Minibinder mutations at the surface of a MAG6450 family protein

The starting design is a 64-residue minibinder that rests its second and third helices, and the loop between them, against a MAG6450 family protein from Lactobacillaceae. All structures and rankings here are computed predictions, and none has been checked by experiment.

Starting design: MDKEKAVKEILDELKDEDFDKIDSMEAGKKVLKDNYGVDDKSKEFIDVMLLLVKYAKENGIKVR

Target: MSHKSLKKLTDKDQAPTTGIVSKLTDKDHSSVKFKLSIEGTLDSSYGFKNLRTTDAKAFSQFLIKTVGRELTITQAEDLFLRTDGPHGPKNEEEFYGETRKMMHFDNGSRDFRIHGYYNDDSYFVICRIDPHHKFKY

Backbone model:
């Protein structure tokens, strides 16, 4: 690490076009770690106030298996993303003032689901915690 | 544990099951628990499942 920051990049020198030491990645989900964001109140029927102790443990398992393992976005999706098959484009919902492409993750169990979308910084914004898979499209 | 061997064992389990009724996560849980005593909360479980997905992508194998 330290030698990297000290020696400045030499490959071509990113042409001080940015003045930034390096540009790690801007959209490559295979190198961006999976992280969560809370940007507003969750869906009222699927928020934190609705969680029982066992539901909170299921959410903790999701965190342990993704953020806690330092997975990239691609790795988290490879293991835990649930797709609706060929009709995926129909997963759009209004949240926080805009139409969002909603994605659903599990925690490795059949029941638990967490719903959200990626914001412009590639954080997964939590919109709904559905520990018992009760949400209907 | 030998993660490549474990991946092969999970793939064999998927071949023995009705693909419409079992997915790779459930096969992984069963095989790793039964054959290696590894539960799905462990680092080893996640490492094997990531290797399984990588192997499947590289070989054109469809897994869920």
């Amino acid at each position: 690490m330290s030698h990297k920051s000290l020696k400045k990049l030499t490959d071509k020198d990113q042409a001080p076009t940015t003045g930034i030491v390096s540009k790690l990645t801007d959209k490559d989900h295979s190198s961006v770690k999976f992280k969560l964001s809370i940007e507003g109140t969750l869906d009222s029927s699927y928020g934190f106030k609705n969680l029982r102790t066992t539901d909170a443990k299921a959410f903790s398992q999701f965190l342990i298996k993704t953020v806690g393992r330092e997975l990239t976005i691609t790795q988290a999706e490879d293991l835990f993303l649930r797709t609706d098959g060929p009709h995926g484009p129909k997963n759009e919902e209004e949240f926080y003032g805009e139409t969002r492409k909603m994605m659903h993750f599990d925690n490795g169990s059949r029941d638990f689901r967490i719903h959200g979308y990626y914001n412009d910084d590639s954080y997964f914004v939590i919109c709904r915690i559905d520990p018992h898979h009760k949400f209907k499209y | 544990m030998d993660k490549e061997k474990a991946v092969k064992e999970i793939l064999d389990e998927l071949k023995d099951e009705d693909f419409d009724k079992i997915d790779s996560m459930e096969a992984g849980k069963k095989v790793l628990k039964d054959n290696y005593g590894v539960d799905d909360k462990s680092k080893e479980f996640i490492d094997v499942m990531l290797l399984l997905v990588k192997y499947a992508k590289e070989n054109g194998i469809k897994v869920r």

Binder helix 3 lies along a helical part of the target. Its I46 packs against target K65, R69 and L79, its L50 against Q75 and L79, and its V53 against D78, with which binder K57 forms a salt bridge. From helix 2, M25 touches target F80 and G108, and K29 hydrogen-bonds to the G108 backbone. In the binder loop, D40 pairs with target K65 and K41 leans on target Q61. Binder K43 and R64 sit near like charges, target R69 and R82 respectively.

Mutations are always in the binder. Each design is made from and compared with the working design, the highest-ranked one so far.

V53I/K57L ranks far lower than the starting design. No reliable pose is predicted, so the new contacts are unknown. Both original residues meet target D78, and leucine cannot supply the salt bridge while isoleucine adds bulk beside it. Either change could be responsible.

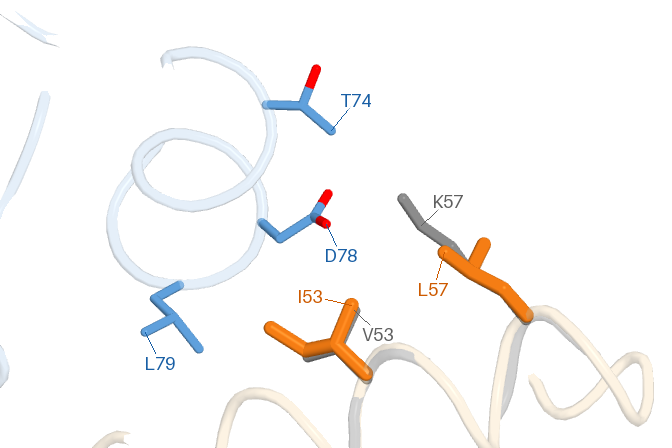
V53I/K57L laid onto the earlier pose near target T74, D78 and L79, with old side chains in gray, new ones in orange and target residues in blue. Dashes in these pictures mark polar contacts in a single prediction; a bond that most other predictions lack is treated as absent in the text.

L50F has a strongly negative predicted effect. Leucine fits against target Q75 and L79, whereas with phenylalanine the binder cannot be placed with confidence. A rigid aromatic ring may be too large for this spot.

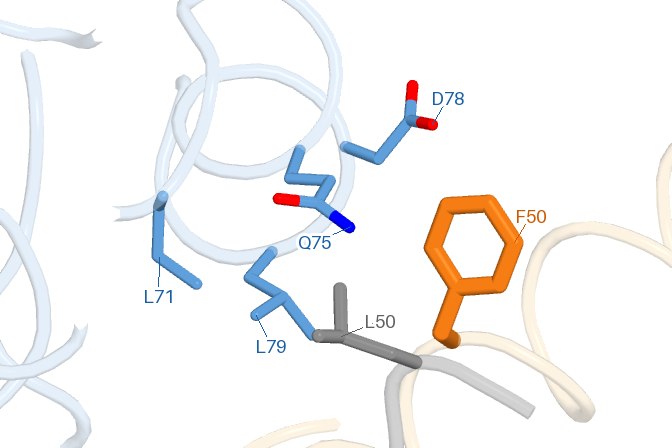
L50F beside target L71, Q75, D78 and L79.

R64I ranks higher and becomes the working design. The arginine sat close to target R82, and isoleucine makes no lasting target contact, so relief of charge repulsion is a plausible reason. Elsewhere, binder K43 loses its like-charge approach to target R69, and binder K21 gains hydrogen bonds to the backbone of target E77, D78 and L81. These lie where a target helix gives way to a loop, the kind of place where free carbonyl oxygens can receive a lysine's amino group.

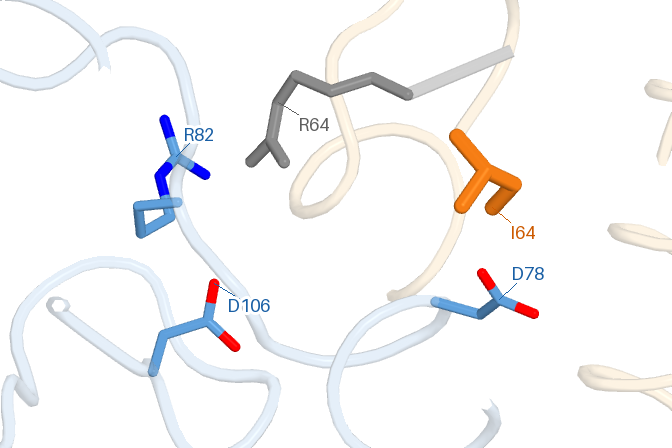
R64I with target D78, R82 and D106.

K41Q/I64R ranks about level with the working design and is not kept. Glutamine retains the backbone hydrogen bond from position 41 to target R69 and adds packing on target Q61, while the restored arginine again approaches target R82. The pose shifts and binder K21 loses its hydrogen bonds. The glutamine may offset these costs, but its effect is not isolated.

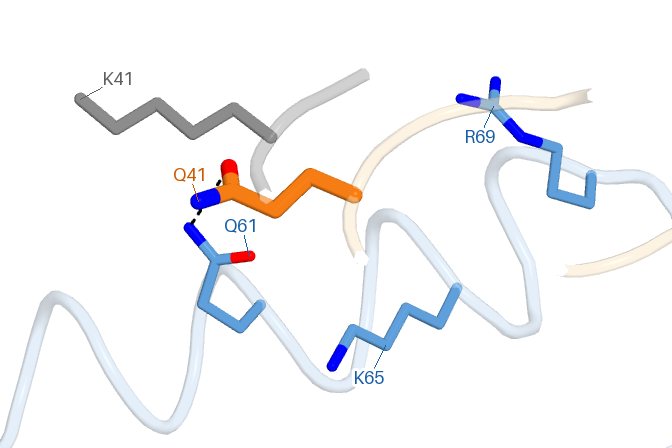
K41Q near target Q61, K65 and R69.

For I22M/A56M, the predicted effect is negative. Binder I22 was packed against the target loop of G108, S109 and R110, but neither methionine settles on the target, and the binder's K21 bonds disappear. Position 56 had no steady contact to begin with, so any effect from it is probably indirect, perhaps through the packing of the binder's own helices.

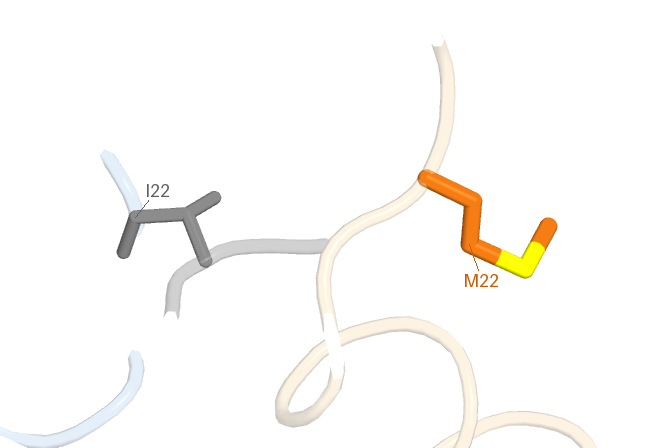
I22M with the old binder laid onto the new pose, where no target residue is near enough to draw.

V53Y ranks far lower. Tyrosine reaches target L79 as well as D78, but the binder moves and its K21 lets go of the target backbone. The ring seems to gain local contact at the expense of the overall fit that the small valine allows.

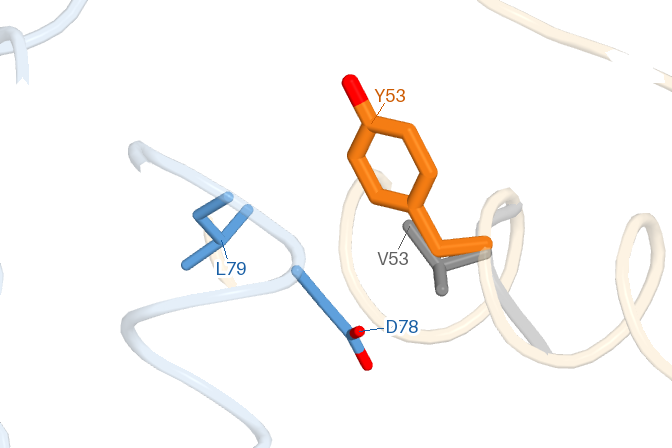
V53Y beside target D78 and L79, with the old binder laid onto the new pose.

I22M/K41L has a positive predicted effect, and both mutations join R64I in the working design. This time methionine lies against target G108, S109 and R110, as isoleucine did. Leucine keeps the backbone hydrogen bond to target R69 and adds packing against Q61 and K65, and binder D40 now also packs on that lysine. Glutamine and lysine have hydrocarbon stems beneath their polar tips, which a leucine can cover. The new contacts cluster around position 41, though the gain cannot be assigned to either mutation alone.

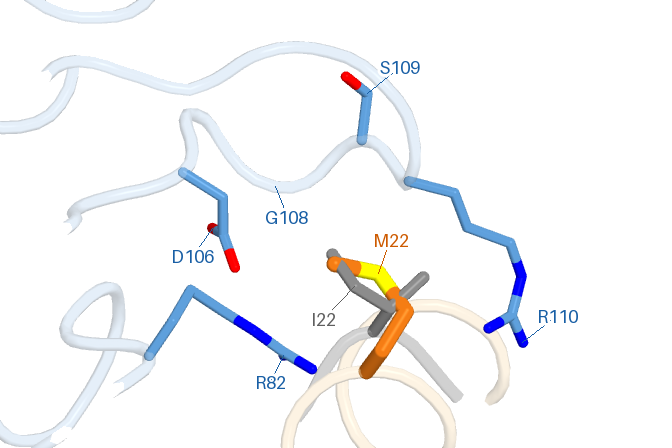
I22M among target R82, D106, G108, S109 and R110.

With E26D/L51A, the design ranks lower. Binder E26 only grazes target G108 and R110, and aspartate grazes R110 alone. Position 51 has no stable target contact before or after, yet the pose changes and the binder's K21 bonds are lost. Trimming the leucine may weaken the binder's internal support for helix 3.

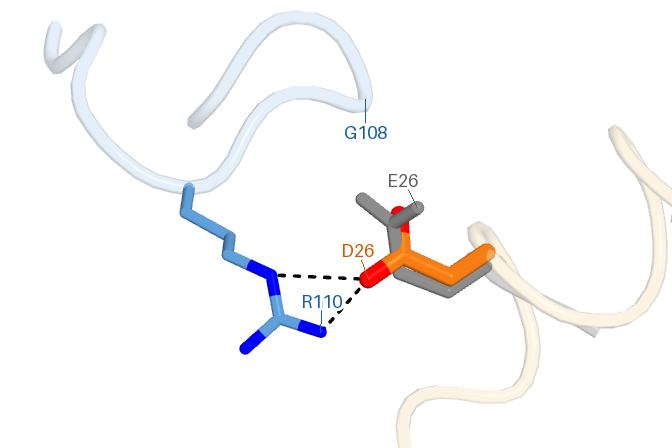
E26D near target G108 and R110.

S24R/E26D leaves the ranking essentially unchanged and is not carried forward. Arginine hydrogen-bonds to the backbone of target D78, where serine had no steady contact, and aspartate forms a salt bridge with target R110. However, binder K21 loses its own bond to target D78, so the arginine may simply be taking over an interaction that was already there.

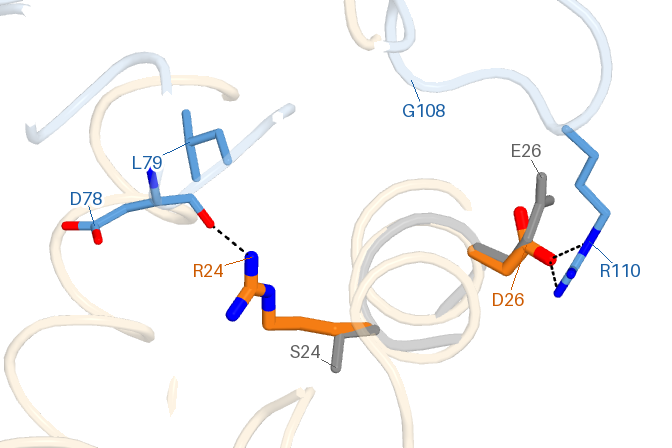
S24R/E26D with target D78, L79, G108 and R110.

The predicted effect of E26R/L41F is negative. Phenylalanine preserves the backbone bond to target R69 but loses leucine's packing on Q61 and K65, and binder D40 stops packing on target K65. The new arginine finds no steady partner, and a salt bridge between binder D23 and target R110 disappears. A poorly fitting ring and an added positive charge near target R110 could both contribute.

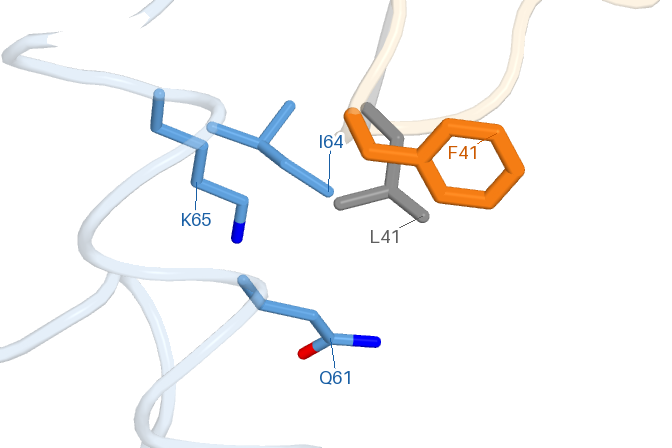
L41F beside target Q61, I64 and K65.

K21I/M22D ranks lower than the working design. Isoleucine rests on target R82, but its side chain cannot donate the hydrogen bonds that lysine made. Aspartate trades methionine's loop packing for a salt bridge with target R82, which also brings it near the negative charge of target D106. Binder M25 loses contact with target F80 as well. The new charge pair apparently does not cover these losses.

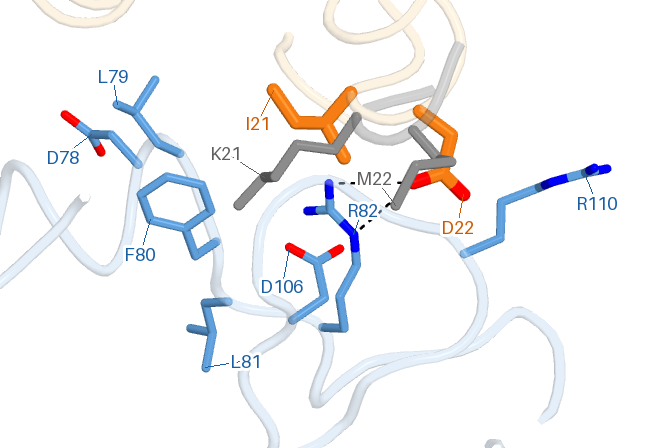
K21I/M22D near target D78 through R82, D106 and R110.

E26D on its own has a neutral predicted effect, so the working design keeps E26. The shorter side chain turns a glancing contact into a salt bridge with target R110. That may add little because charged groups must give up water to pair, or because binder D23 already engages this arginine. The result also suggests that L51A, alone or in combination, lay behind the drop with E26D/L51A.

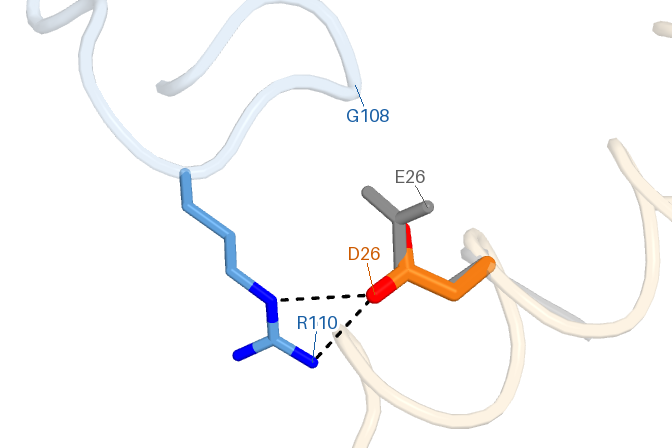
E26D with target G108 and R110.

L50G ranks far lower. Glycine gives up leucine's packing on target Q75 and only brushes L79. The losses extend to binder helix 2, where K21 releases target E77 and D78 and M22 leaves target G108. Glycine both removes a hydrophobic contact and tends to destabilize helices. Together with L50F, this points to a need for a medium-sized side chain here.

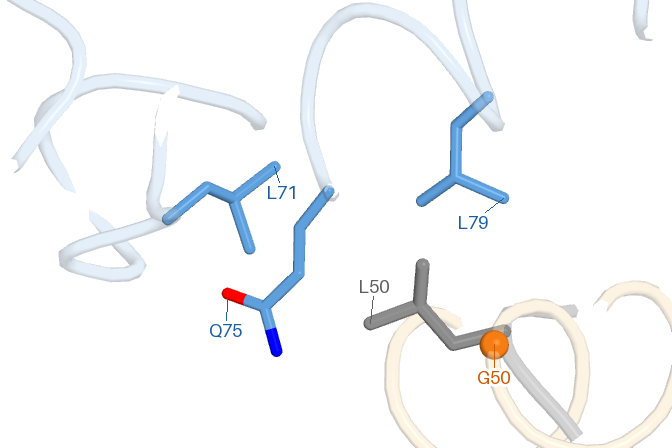
L50G beside target L71, Q75 and L79.

K62E has a negative predicted effect. The lysine was only lightly touching target P86. After the charge reversal, the binder sits differently, the glutamate skims target L9, and the binder's K21 bonds are gone. Such faint local contacts do not explain why the pose moves.

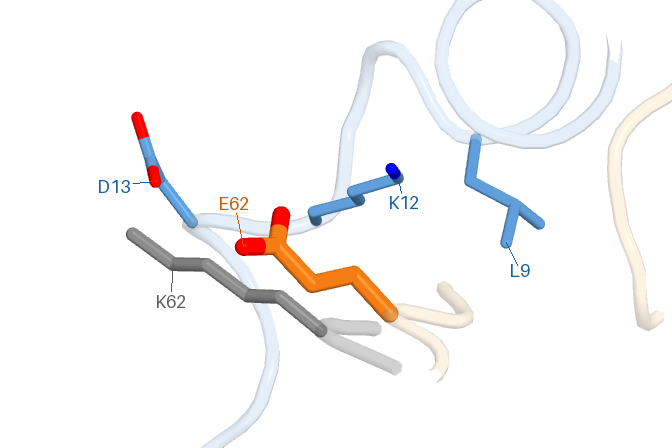
K62E near target L9, K12 and D13, with the old binder laid onto the new pose.

The D20W/S42N design ranks much lower. Position 20 has no persistent target contact with either side chain, and asparagine loses the slight contact that serine made with target R69. The pose shifts, and binder K21 comes away from the target backbone. Both mutations lie in loops just ahead of interface helices, where aspartate and serine often stabilize the first turn, so the cost may lie in the binder's own structure.

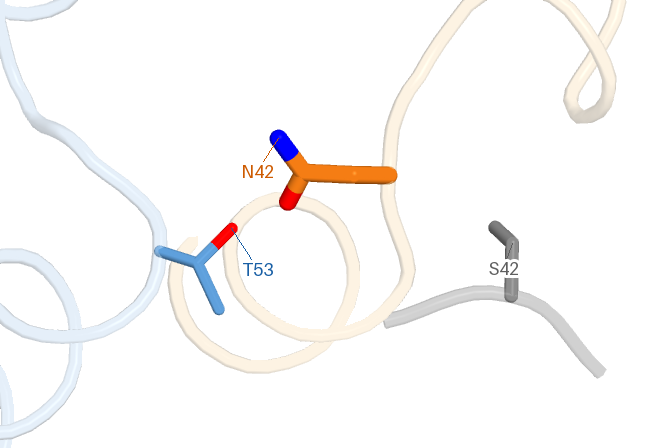
S42N near target T53, with the old binder laid onto the new pose.

For L50Y/K57F, the predicted effect is strongly negative. The binder changes position and neither ring holds on to the target, so the packing on target Q75 and L79 and the salt bridge to D78 are lost together. The outcome agrees with the earlier mutations at these positions, but does not separate their contributions.

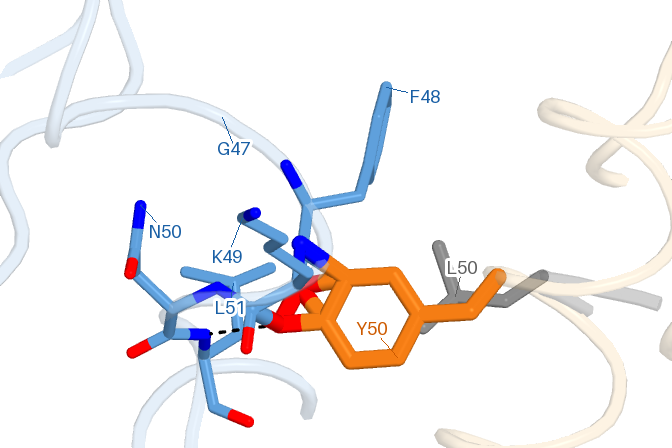
L50Y with target G47, F48, K49, N50 and L51, the old binder laid onto the new pose.

K21L/K29F ranks far lower, and no trustworthy pose emerges. In the working design both lysines hydrogen-bond to the target backbone, K21 at target E77, D78 and L81, and K29 at target G108. Hydrophobic side chains cannot do this, which probably leaves helix 2 poorly anchored.

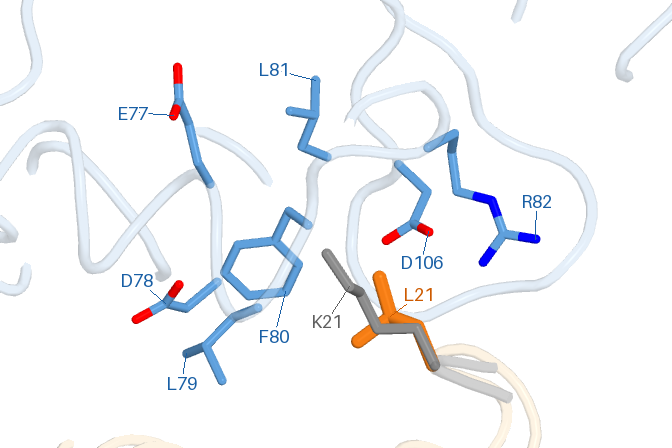
K21L laid onto the earlier pose, near target E77 through R82 and D106.

L41Q has a large negative predicted effect. Glutamine keeps the contact with target Q61 and the backbone bond to R69, but no longer packs on target K65, and the binder's K21 bonds are lost. This single mutation shows that leucine matters to the working design's ranking, plausibly by covering the stem of target K65. Glutamine seemed harmless in K41Q/I64R, but there it replaced lysine in a different background.

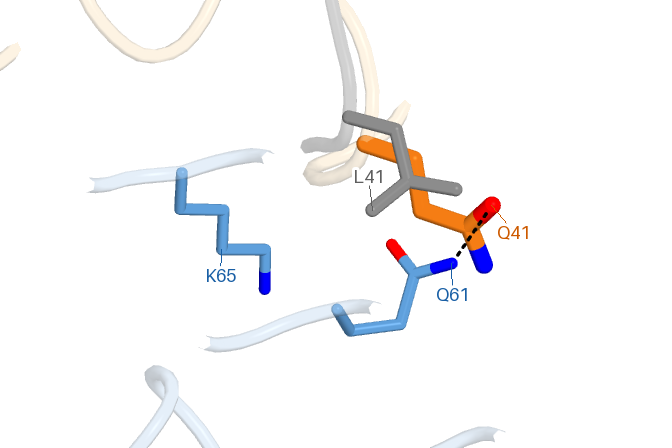
L41Q beside target Q61 and K65.

E26W ranks about the same as the working design and is not adopted. Tryptophan finds no stable contact in place of glutamate's light touch on target G108 and R110. The pose shifts, bringing binder M25 and M49 onto target L79 and breaking the salt bridge from binder D23 to target R110. These gains and losses may roughly cancel.

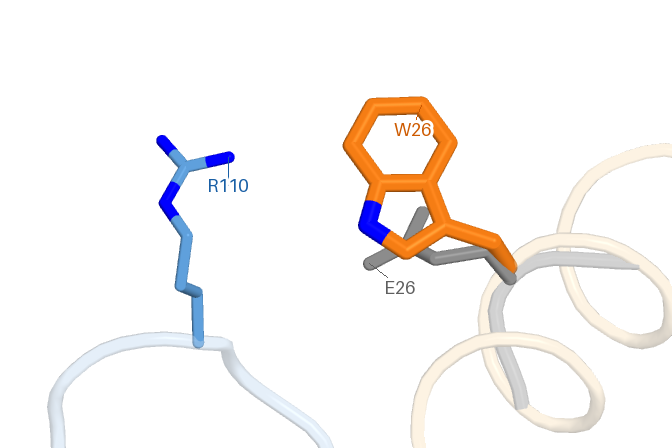
E26W near target R110, with the old binder laid onto the new pose.

The best design overall is I22M/K41L/R64I, which ranks far higher than the starting design and has a confidently predicted interface.

Final design: MDKEKAVKEILDELKDEDFDKMDSMEAGKKVLKDNYGVDDLSKEFIDVMLLLVKYAKENGIKVI

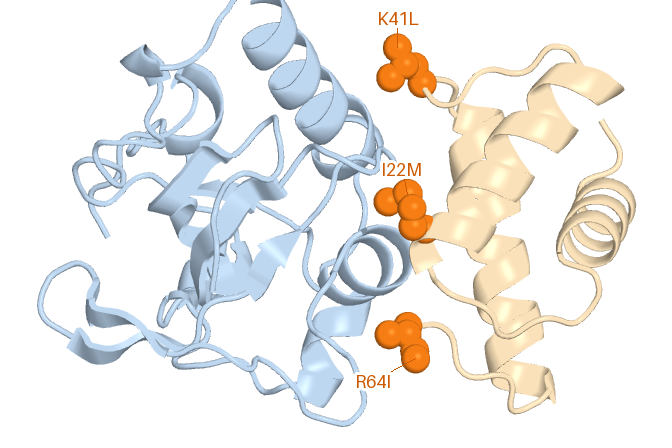
The final complex, with the target in pale blue, the binder in pale orange and the I22M/K41L/R64I side chains as orange spheres.

The predictions favor a binder that meets this target's helices with aliphatic side chains of moderate size. Binder L41 covers target Q61 and K65, binder L50 fits against Q75 and L79, and the compact V53 sits at target D78. Every design with an aromatic ring at one of these positions ranks lower, as do those with glycine at 50 or with glutamine in place of L41. Binder I46 and the salt bridges from D40 to target K65 and from K57 to target D78 complete this face, though none is tested on its own.

On binder helix 2, the predictions favor lysines at 21 and 29 to donate hydrogen bonds to the target backbone, with hydrophobic residues at 22 and 25 against the loop around target G108 and an acidic D23 beside target R110. The K21 bonds vanish in many lower-ranked designs, often after distant mutations, although their loss does not always lower the ranking. Position 64 does better with uncharged isoleucine than with arginine near target R82, while position 26 accepts aspartate or tryptophan without benefit. Besides bulky rings on the helical face, the changes to avoid are hydrophobic replacements for the anchoring lysines and a charge reversal at 62. Binder positions 20, 42, 51 and 56 also call for care, since paired mutations that include them rank lower even though these residues hardly meet the target.